# Reading an Antibody Interface on a Bacterial Nucleotidyltransferase

The target is a nucleotidyltransferase domain-containing protein from Fusobacteriaceae. Enzymes of this broad family transfer a nucleotide group onto an acceptor molecule.

Target sequence: MINLNKLEEAKNRLVKEFSPKKIYIFGSYAWGEPNEDSDLDIMVLTKDCKNKIIEMRRGIKALRGIGFPKDIIVESEMEFKKNSKIENRIESDILERGYLIYENTN

The site mixes several kinds of chemistry. Acidic residues, including Asp39, Asp41 and Asp71, lie near the nonpolar Ile73 and Ile90. A helical stretch offers Ile53, Met56 and Ile60 beside the basic Lys52 and Arg57, and a loop contributes Gly67, Phe68 and Pro69.

The binder is an antibody Fv, with a heavy-chain and a light-chain variable domain. Residues are numbered sequentially along each chain.

Starting design: VH: QVQLVQSGAEVKKPGSSVKVSCKASGYSFTRLTINWVRQAPGQGLEWIGQIKVIDGETNYNAKFQGRVTITVDKSTTTAYMELSSLRSEDTAVYFCAGIPYYLNGNLLYYWGQGTTVTVSS VL: DIQMTQSPSSLSASVGDRVTITCKASQDIDLNLAWYQQKPGKAPKFLIYYADVLYWGVPDRFSGSGSGTDFTLTISSLQPEDFATYFCQQILESPTTFGQGTKLEIK

Structures and binding outcomes alike are predictions computed from modelled complexes; nothing here has been measured. Each round mutates the parent, the best design so far. The mutations are kept only if the new design is predicted to be better.

## Heavy-chain Tyr102 and its surroundings

Q: Heavy-chain Tyr102, in CDR-H3, packs against target Phe26, Ile73 and Ile90 and hydrogen-bonds to Asp41. Light-chain Tyr50, in CDR-L2, packs on Ile53 and Met56. What do heavy-chain Tyr102Phe and light-chain Tyr50Leu do together?

A: The pair is computed to be unfavorable, so the parent stays. Phe102 keeps the nonpolar contacts and also lies against Asp41 and Asp71, while Leu50 still covers Ile53 and Met56 and reaches Arg57. What disappears is the hydrogen bond to Asp41, since phenylalanine has no hydroxyl. That may contribute, but the round cannot separate the two mutations.

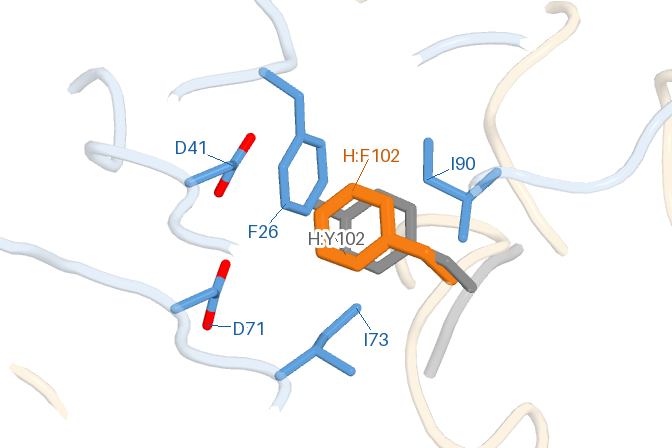
Heavy-chain Tyr102Phe near target Phe26, Asp41, Asp71, Ile73 and Ile90, with the old side chain gray, the new one orange and the target's residues blue. Here and below, any dashes link polar atoms that lie close in one sampled model; a bond that most other predictions lack is treated as absent in the text.

Q: The same parent residue, heavy-chain Tyr102, is now changed alone, by Tyr102Leu. Can a nonpolar but non-aromatic side chain take over its contacts with Phe26, Ile73, Ile90 and Asp41?

A: This mutation is predicted to be strongly deleterious, and the parent is unchanged. The model does not place Leu102 reliably, so there are no new contacts to interpret. Leucine lacks both the aromatic ring and the hydroxyl of tyrosine, a likely reason for the loss.

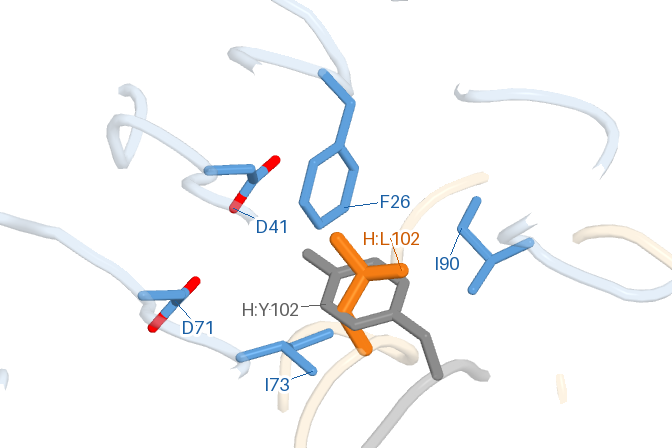
Heavy-chain Tyr102Leu near target Phe26, Asp41, Asp71, Ile73 and Ile90.

Q: Heavy-chain Tyr102Leu returns, this time with its neighbour mutated too, by Leu103Lys. In the parent, Leu103 makes only marginal contact with target Asp71. What does the added lysine change?

A: The modelled interaction still gets weaker than the parent's, though the drop is smaller than with Tyr102Leu alone. Leu102 now packs only on Ile90, while Lys103 forms salt bridges with Asp41 and Asp71. The comparison suggests that a positive charge facing these acids recovers part of what the missing tyrosine costs. The parent carries on.

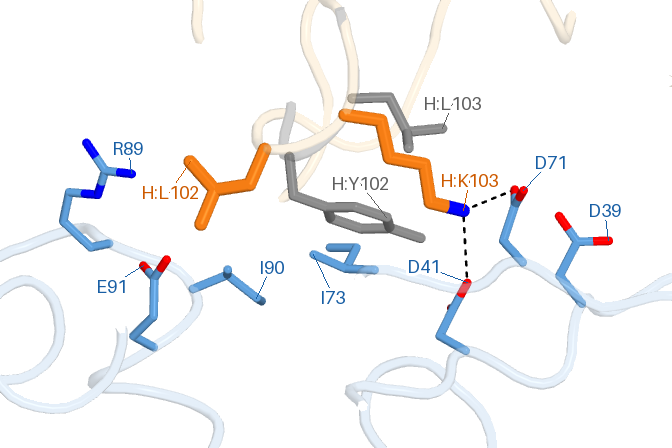
Heavy-chain Tyr102Leu and Leu103Lys near target Asp39, Asp41, Asp71, Ile73, Arg89, Ile90 and Glu91.

## CDR-L3, CDR-H1 and CDR-L1

Q: Light-chain Glu93 sits in CDR-L3 and has no steady contact with the target. What should Glu93Gln, which removes its negative charge, do?

A: It is predicted to be essentially neutral, and the parent is retained. Gln93 makes no steady target contact either, which fits a position outside the modelled interface.

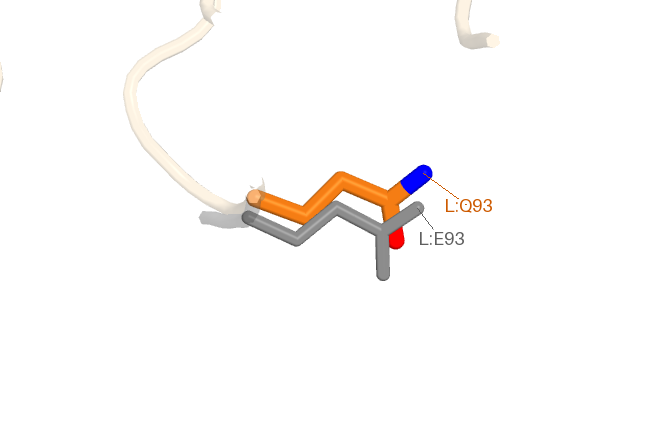
Light-chain Glu93Gln, with no target residue close enough to be drawn.

Q: Heavy-chain Arg31, in CDR-H1, forms a salt bridge with target Asp93 but also lies near the like-charged Arg97. Light-chain Tyr50 packs on Ile53 and Met56. What follows from heavy-chain Arg31Tyr with light-chain Tyr50Glu?

A: This combination is expected to reduce affinity severely, and the parent stands. Neither new side chain is placed with confidence. Tyrosine cannot replace arginine's charge, and glutamate brings a charge to a spot that had nonpolar neighbours; either change could contribute, and the round does not say which matters more.

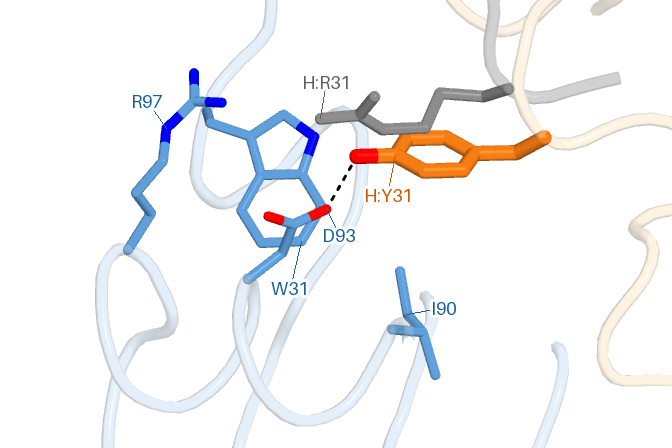
Heavy-chain Arg31Tyr near target Trp31, Ile90, Asp93 and Arg97.

Q: Light-chain Leu31, in CDR-L1, packs on target Ile53 and Arg57. How well does a lysine serve here, in Leu31Lys?

A: Poorly, according to the model: the predicted loss is large, and the parent remains in place. The new contacts cannot be read reliably. A plausible reason is charge, since lysine would bring a second positive group close to Arg57 where a nonpolar side chain had been.

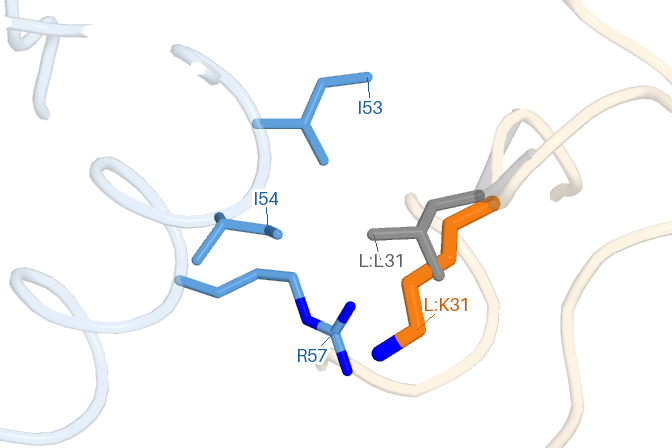
Light-chain Leu31Lys, laid onto the earlier design's pose, near target Ile53, Ile54 and Arg57.

## CDR-L2, CDR-L1 and CDR-H2

Q: Light-chain Asp52, in CDR-L2, holds target Arg57 through a salt bridge. Light-chain Asn32, in CDR-L1, only grazes Ile53. What happens with Asn32Tyr and Asp52Phe?

A: The two mutations together are computed to be unfavorable, leaving the parent as it was. Tyr32 gains little, still just brushing Ile53. Phe52 packs on Arg57 but cannot form a salt bridge. Nearby, light-chain Leu31 and Val53 lose their packing on Arg57, and Trp56 loses Phe68. Losing the negative charge opposite Arg57 is a likely part of the cost.

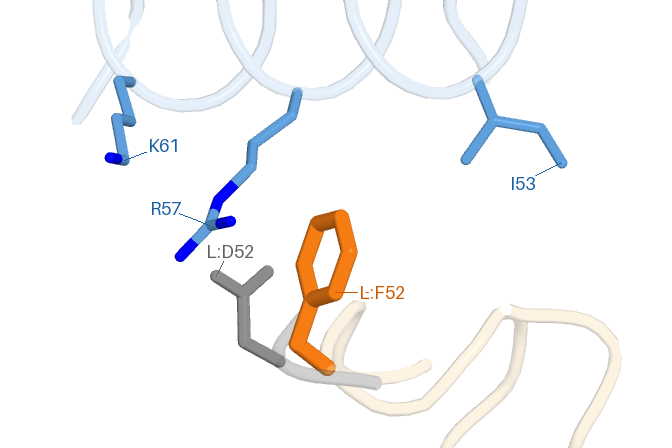
Light-chain Asp52Phe near target Ile53, Arg57 and Lys61.

Q: Heavy-chain Ile54, in CDR-H2, packs on target Asn88, and light-chain Leu31 packs on Ile53 and Arg57. What if both become proline, through heavy-chain Ile54Pro and light-chain Leu31Pro?

A: The modelled interaction gets weaker, and the parent is kept. Both prolines retain only slight contact with the residues their predecessors packed against. Heavy-chain Tyr101 also shifts, exchanging a hydrogen bond to Asp93 for one to the backbone of Ile90. The reduced packing may explain the result, but the shares of the two prolines are unknown.

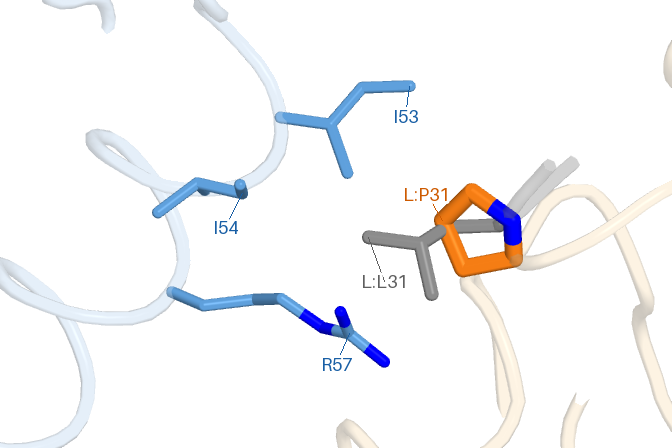
Light-chain Leu31Pro near target Ile53, Ile54 and Arg57.

Q: Heavy-chain Ile54 is tested again, now as Ile54Val, alongside light-chain Ser94Leu in CDR-L3. Ile54 packs on Asn88; Ser94 has no steady target contact. Does this pair matter?

A: Hardly: the result is predicted to be about neutral, and the parent does not change. Val54 still packs on Asn88, as expected of a slightly smaller nonpolar side chain, and Leu94 finds no steady contact. Heavy-chain Tyr101 makes the same exchange of hydrogen bonds as in the previous round, and light-chain Tyr49 now packs on Met56.

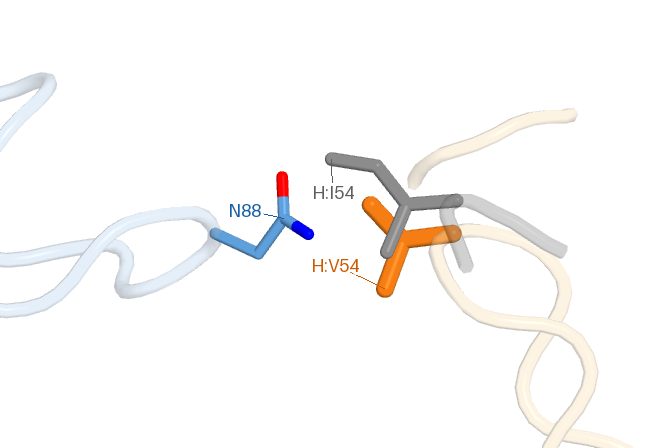
Heavy-chain Ile54Val near target Asn88.

## CDR-H3 and its light-chain neighbours

Q: Heavy-chain Tyr102Phe comes back with a different partner, light-chain Tyr49Gly. Tyr102 packs on Phe26, Ile73 and Ile90 and hydrogen-bonds to Asp41; the framework residue Tyr49 makes marginal contact with Met56, Ile60 and Asp71. What is the combined effect?

A: It is predicted to be strongly deleterious, so the parent is not replaced. Neither new residue has a trustworthy position in the model. Tyr102Phe also appeared in a losing pair earlier, with a milder penalty, so stripping away the Tyr49 side chain may add to the damage; the differing partners leave this uncertain.

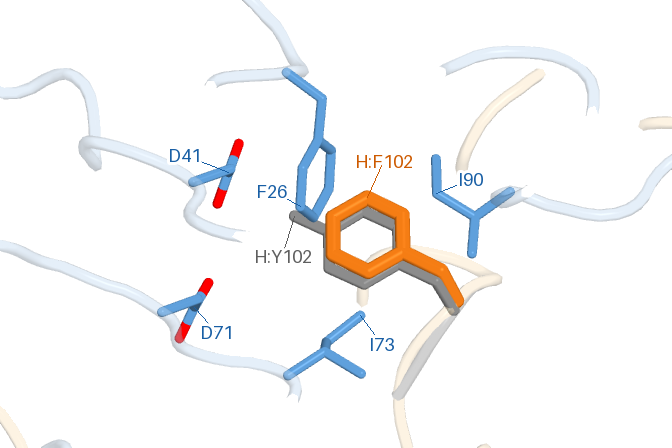
Heavy-chain Tyr102Phe, laid onto the earlier design's pose, near target Phe26, Asp41, Asp71, Ile73 and Ile90.

Q: Heavy-chain Ile99, at the start of CDR-H3, and light-chain Ile29, in CDR-L1, both lack steady target contacts. Can heavy-chain Ile99Gly and light-chain Ile29Val make any difference?

A: Yes: the pair is predicted to be beneficial and becomes the new parent. Gly99 and Val29 still do not touch the target, but their surroundings shift. Heavy-chain Leu103 now packs on Asp71 and Ile73, and Tyr101 hydrogen-bonds to the backbone of Ile90. In exchange, Tyr101 loses its packing on Ile90 and its bond to Asp93, and Tyr102 loses its bond to Asp41. The smaller glycine may let the loop settle differently, but the contacts do not prove it or divide the credit.

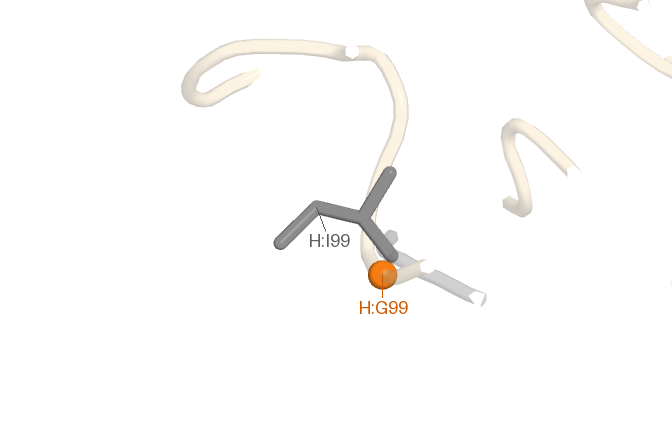
Heavy-chain Ile99Gly, with no target residue close enough to be drawn.

Q: In this new parent, light-chain Asp52 forms salt bridges with target Arg57 and Lys61, while its neighbour Val53 packs on Arg57 and Ile60. What do two large aromatics, Asp52Trp and Val53Trp, do in their place?

A: They are expected to reduce affinity sharply, and the parent holds. The model gives neither tryptophan a dependable position. The pair removes a negative charge that faced two basic residues and adds considerable bulk, so either effect could be responsible.

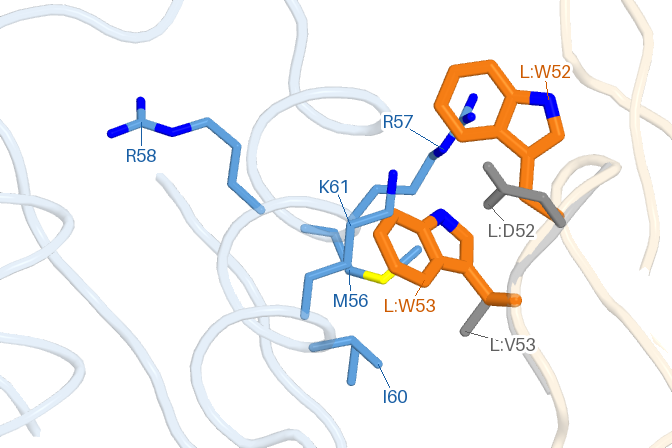
Light-chain Val53Trp and Asp52Trp, laid onto the earlier design's pose, near target Met56, Arg57, Arg58, Ile60 and Lys61.

## CDR-H3 and the acidic residues

Q: Heavy-chain Tyr109, late in CDR-H3, just grazes target Asp71. What does Tyr109Arg bring to this spot?

A: The mutation is expected to enhance affinity, and it joins the parent. Arg109 forms salt bridges with both Asp39 and Asp71. As the only mutation in the round, it can be credited with the gain, and the likely reason is its positive charge among acidic residues.

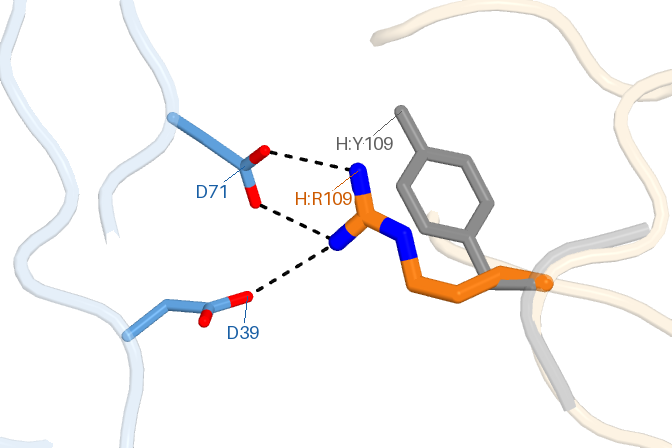
Heavy-chain Tyr109Arg near target Asp39 and Asp71.

Q: Heavy-chain Tyr101 now hydrogen-bonds to the backbone of target Asn88 and Ile90, and light-chain Asp52 forms salt bridges with Arg57 and Lys61. What do heavy-chain Tyr101Leu and light-chain Asp52Asn do?

A: Together they are computed to be unfavorable, and the parent stays. Leu101 has no steady target contact, and Asn52 keeps only a hydrogen bond to Arg57. Heavy-chain Tyr102 gains hydrogen bonds to Asp41 and Asp71, while Leu103 loses its packing on Asp71. Both mutations give up polar or charged interactions, which probably outweighs Tyr102's gains, though their separate costs are unknown.

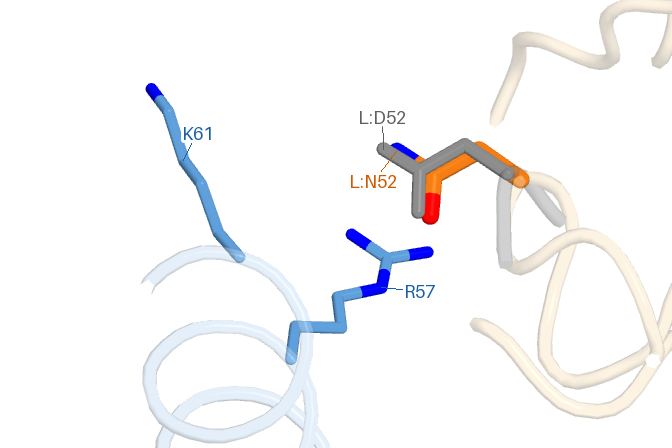
Light-chain Asp52Asn near target Arg57 and Lys61.

Q: Heavy-chain Pro100 and Asn104, both in CDR-H3, have no steady contact with the target. What do Pro100Lys and Asn104Pro offer?

A: The modelled interaction gets stronger, and this design becomes the parent. Lys100 forms salt bridges with Asp39, Asp41 and Asp71, while Pro104 packs on Lys52, Ile53 and Met56. Heavy-chain Tyr101 regains packing on Ile90, and light-chain Tyr50 forms a backbone hydrogen bond to Arg57. Against this, heavy-chain Leu103 loses Asp71 and light-chain Tyr49 loses Met56. Opposite charges at Lys100 offer a likely reason, but Pro104 may also contribute.

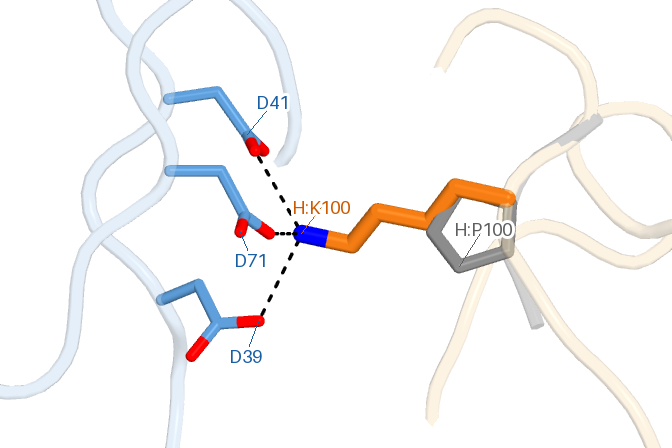
Heavy-chain Pro100Lys near target Asp39, Asp41 and Asp71.

## The final design and what this target wants

The last round's design is the overall best, and its binding is predicted to be far stronger than the starting design's. It carries heavy-chain Ile99Gly, Pro100Lys, Asn104Pro and Tyr109Arg, with light-chain Ile29Val.

Final design: VH: QVQLVQSGAEVKKPGSSVKVSCKASGYSFTRLTINWVRQAPGQGLEWIGQIKVIDGETNYNAKFQGRVTITVDKSTTTAYMELSSLRSEDTAVYFCAGGKYYLPGNLLRYWGQGTTVTVSS VL: DIQMTQSPSSLSASVGDRVTITCKASQDVDLNLAWYQQKPGKAPKFLIYYADVLYWGVPDRFSGSGSGTDFTLTISSLQPEDFATYFCQQILESPTTFGQGTKLEIK

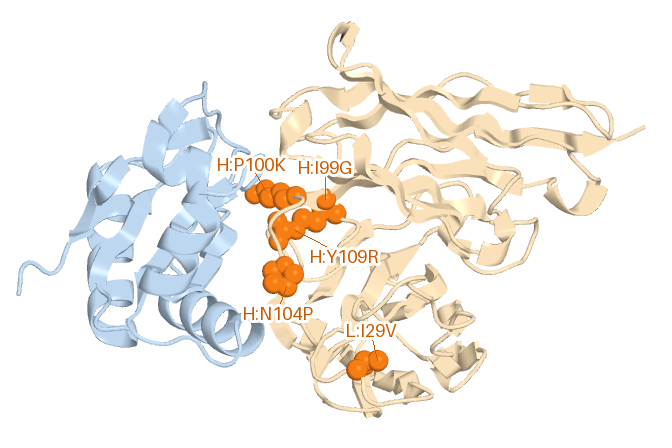
The whole final complex, with the target pale blue, the binder pale orange and the side chains that differ from the start shown as orange spheres.

The predictions favor positive side chains in CDR-H3 facing Asp39, Asp41 and Asp71. Heavy-chain Arg109 has the clearest support, because it was tested alone; Lys100 arrived together with Pro104.

Between those charges, heavy-chain position 102 favors an aromatic side chain against Phe26, Ile73 and Ile90. Leucine alone is costly there. Phenylalanine appeared only in losing pairs, so the value of the tyrosine hydroxyl is less certain, especially as the final design lacks the hydrogen bond to Asp41. Tyr101 seems worth keeping for its contacts with Ile90, although its replacement was never tested alone.

On the light chain, position 31 favors a nonpolar side chain such as leucine against Ile53 and Arg57; lysine is predicted to be a poor choice, and proline fared badly in a pair. Position 52 favors aspartate opposite Arg57: every replacement tried lost, though always with a companion mutation. Tyr49 and Tyr50 are best left alone on present evidence, with the same reservation. At heavy-chain position 54, valine appears to serve as well as isoleucine against Asn88, while proline came with a loss.

The main things to avoid are positive charge beside Arg57, loss of the negative charge that faces it, and loss of the aromatic ring at heavy-chain position 102. Residues without target contacts can still matter, as the round with Ile99Gly and Ile29Val suggests, but the contacts alone do not explain how.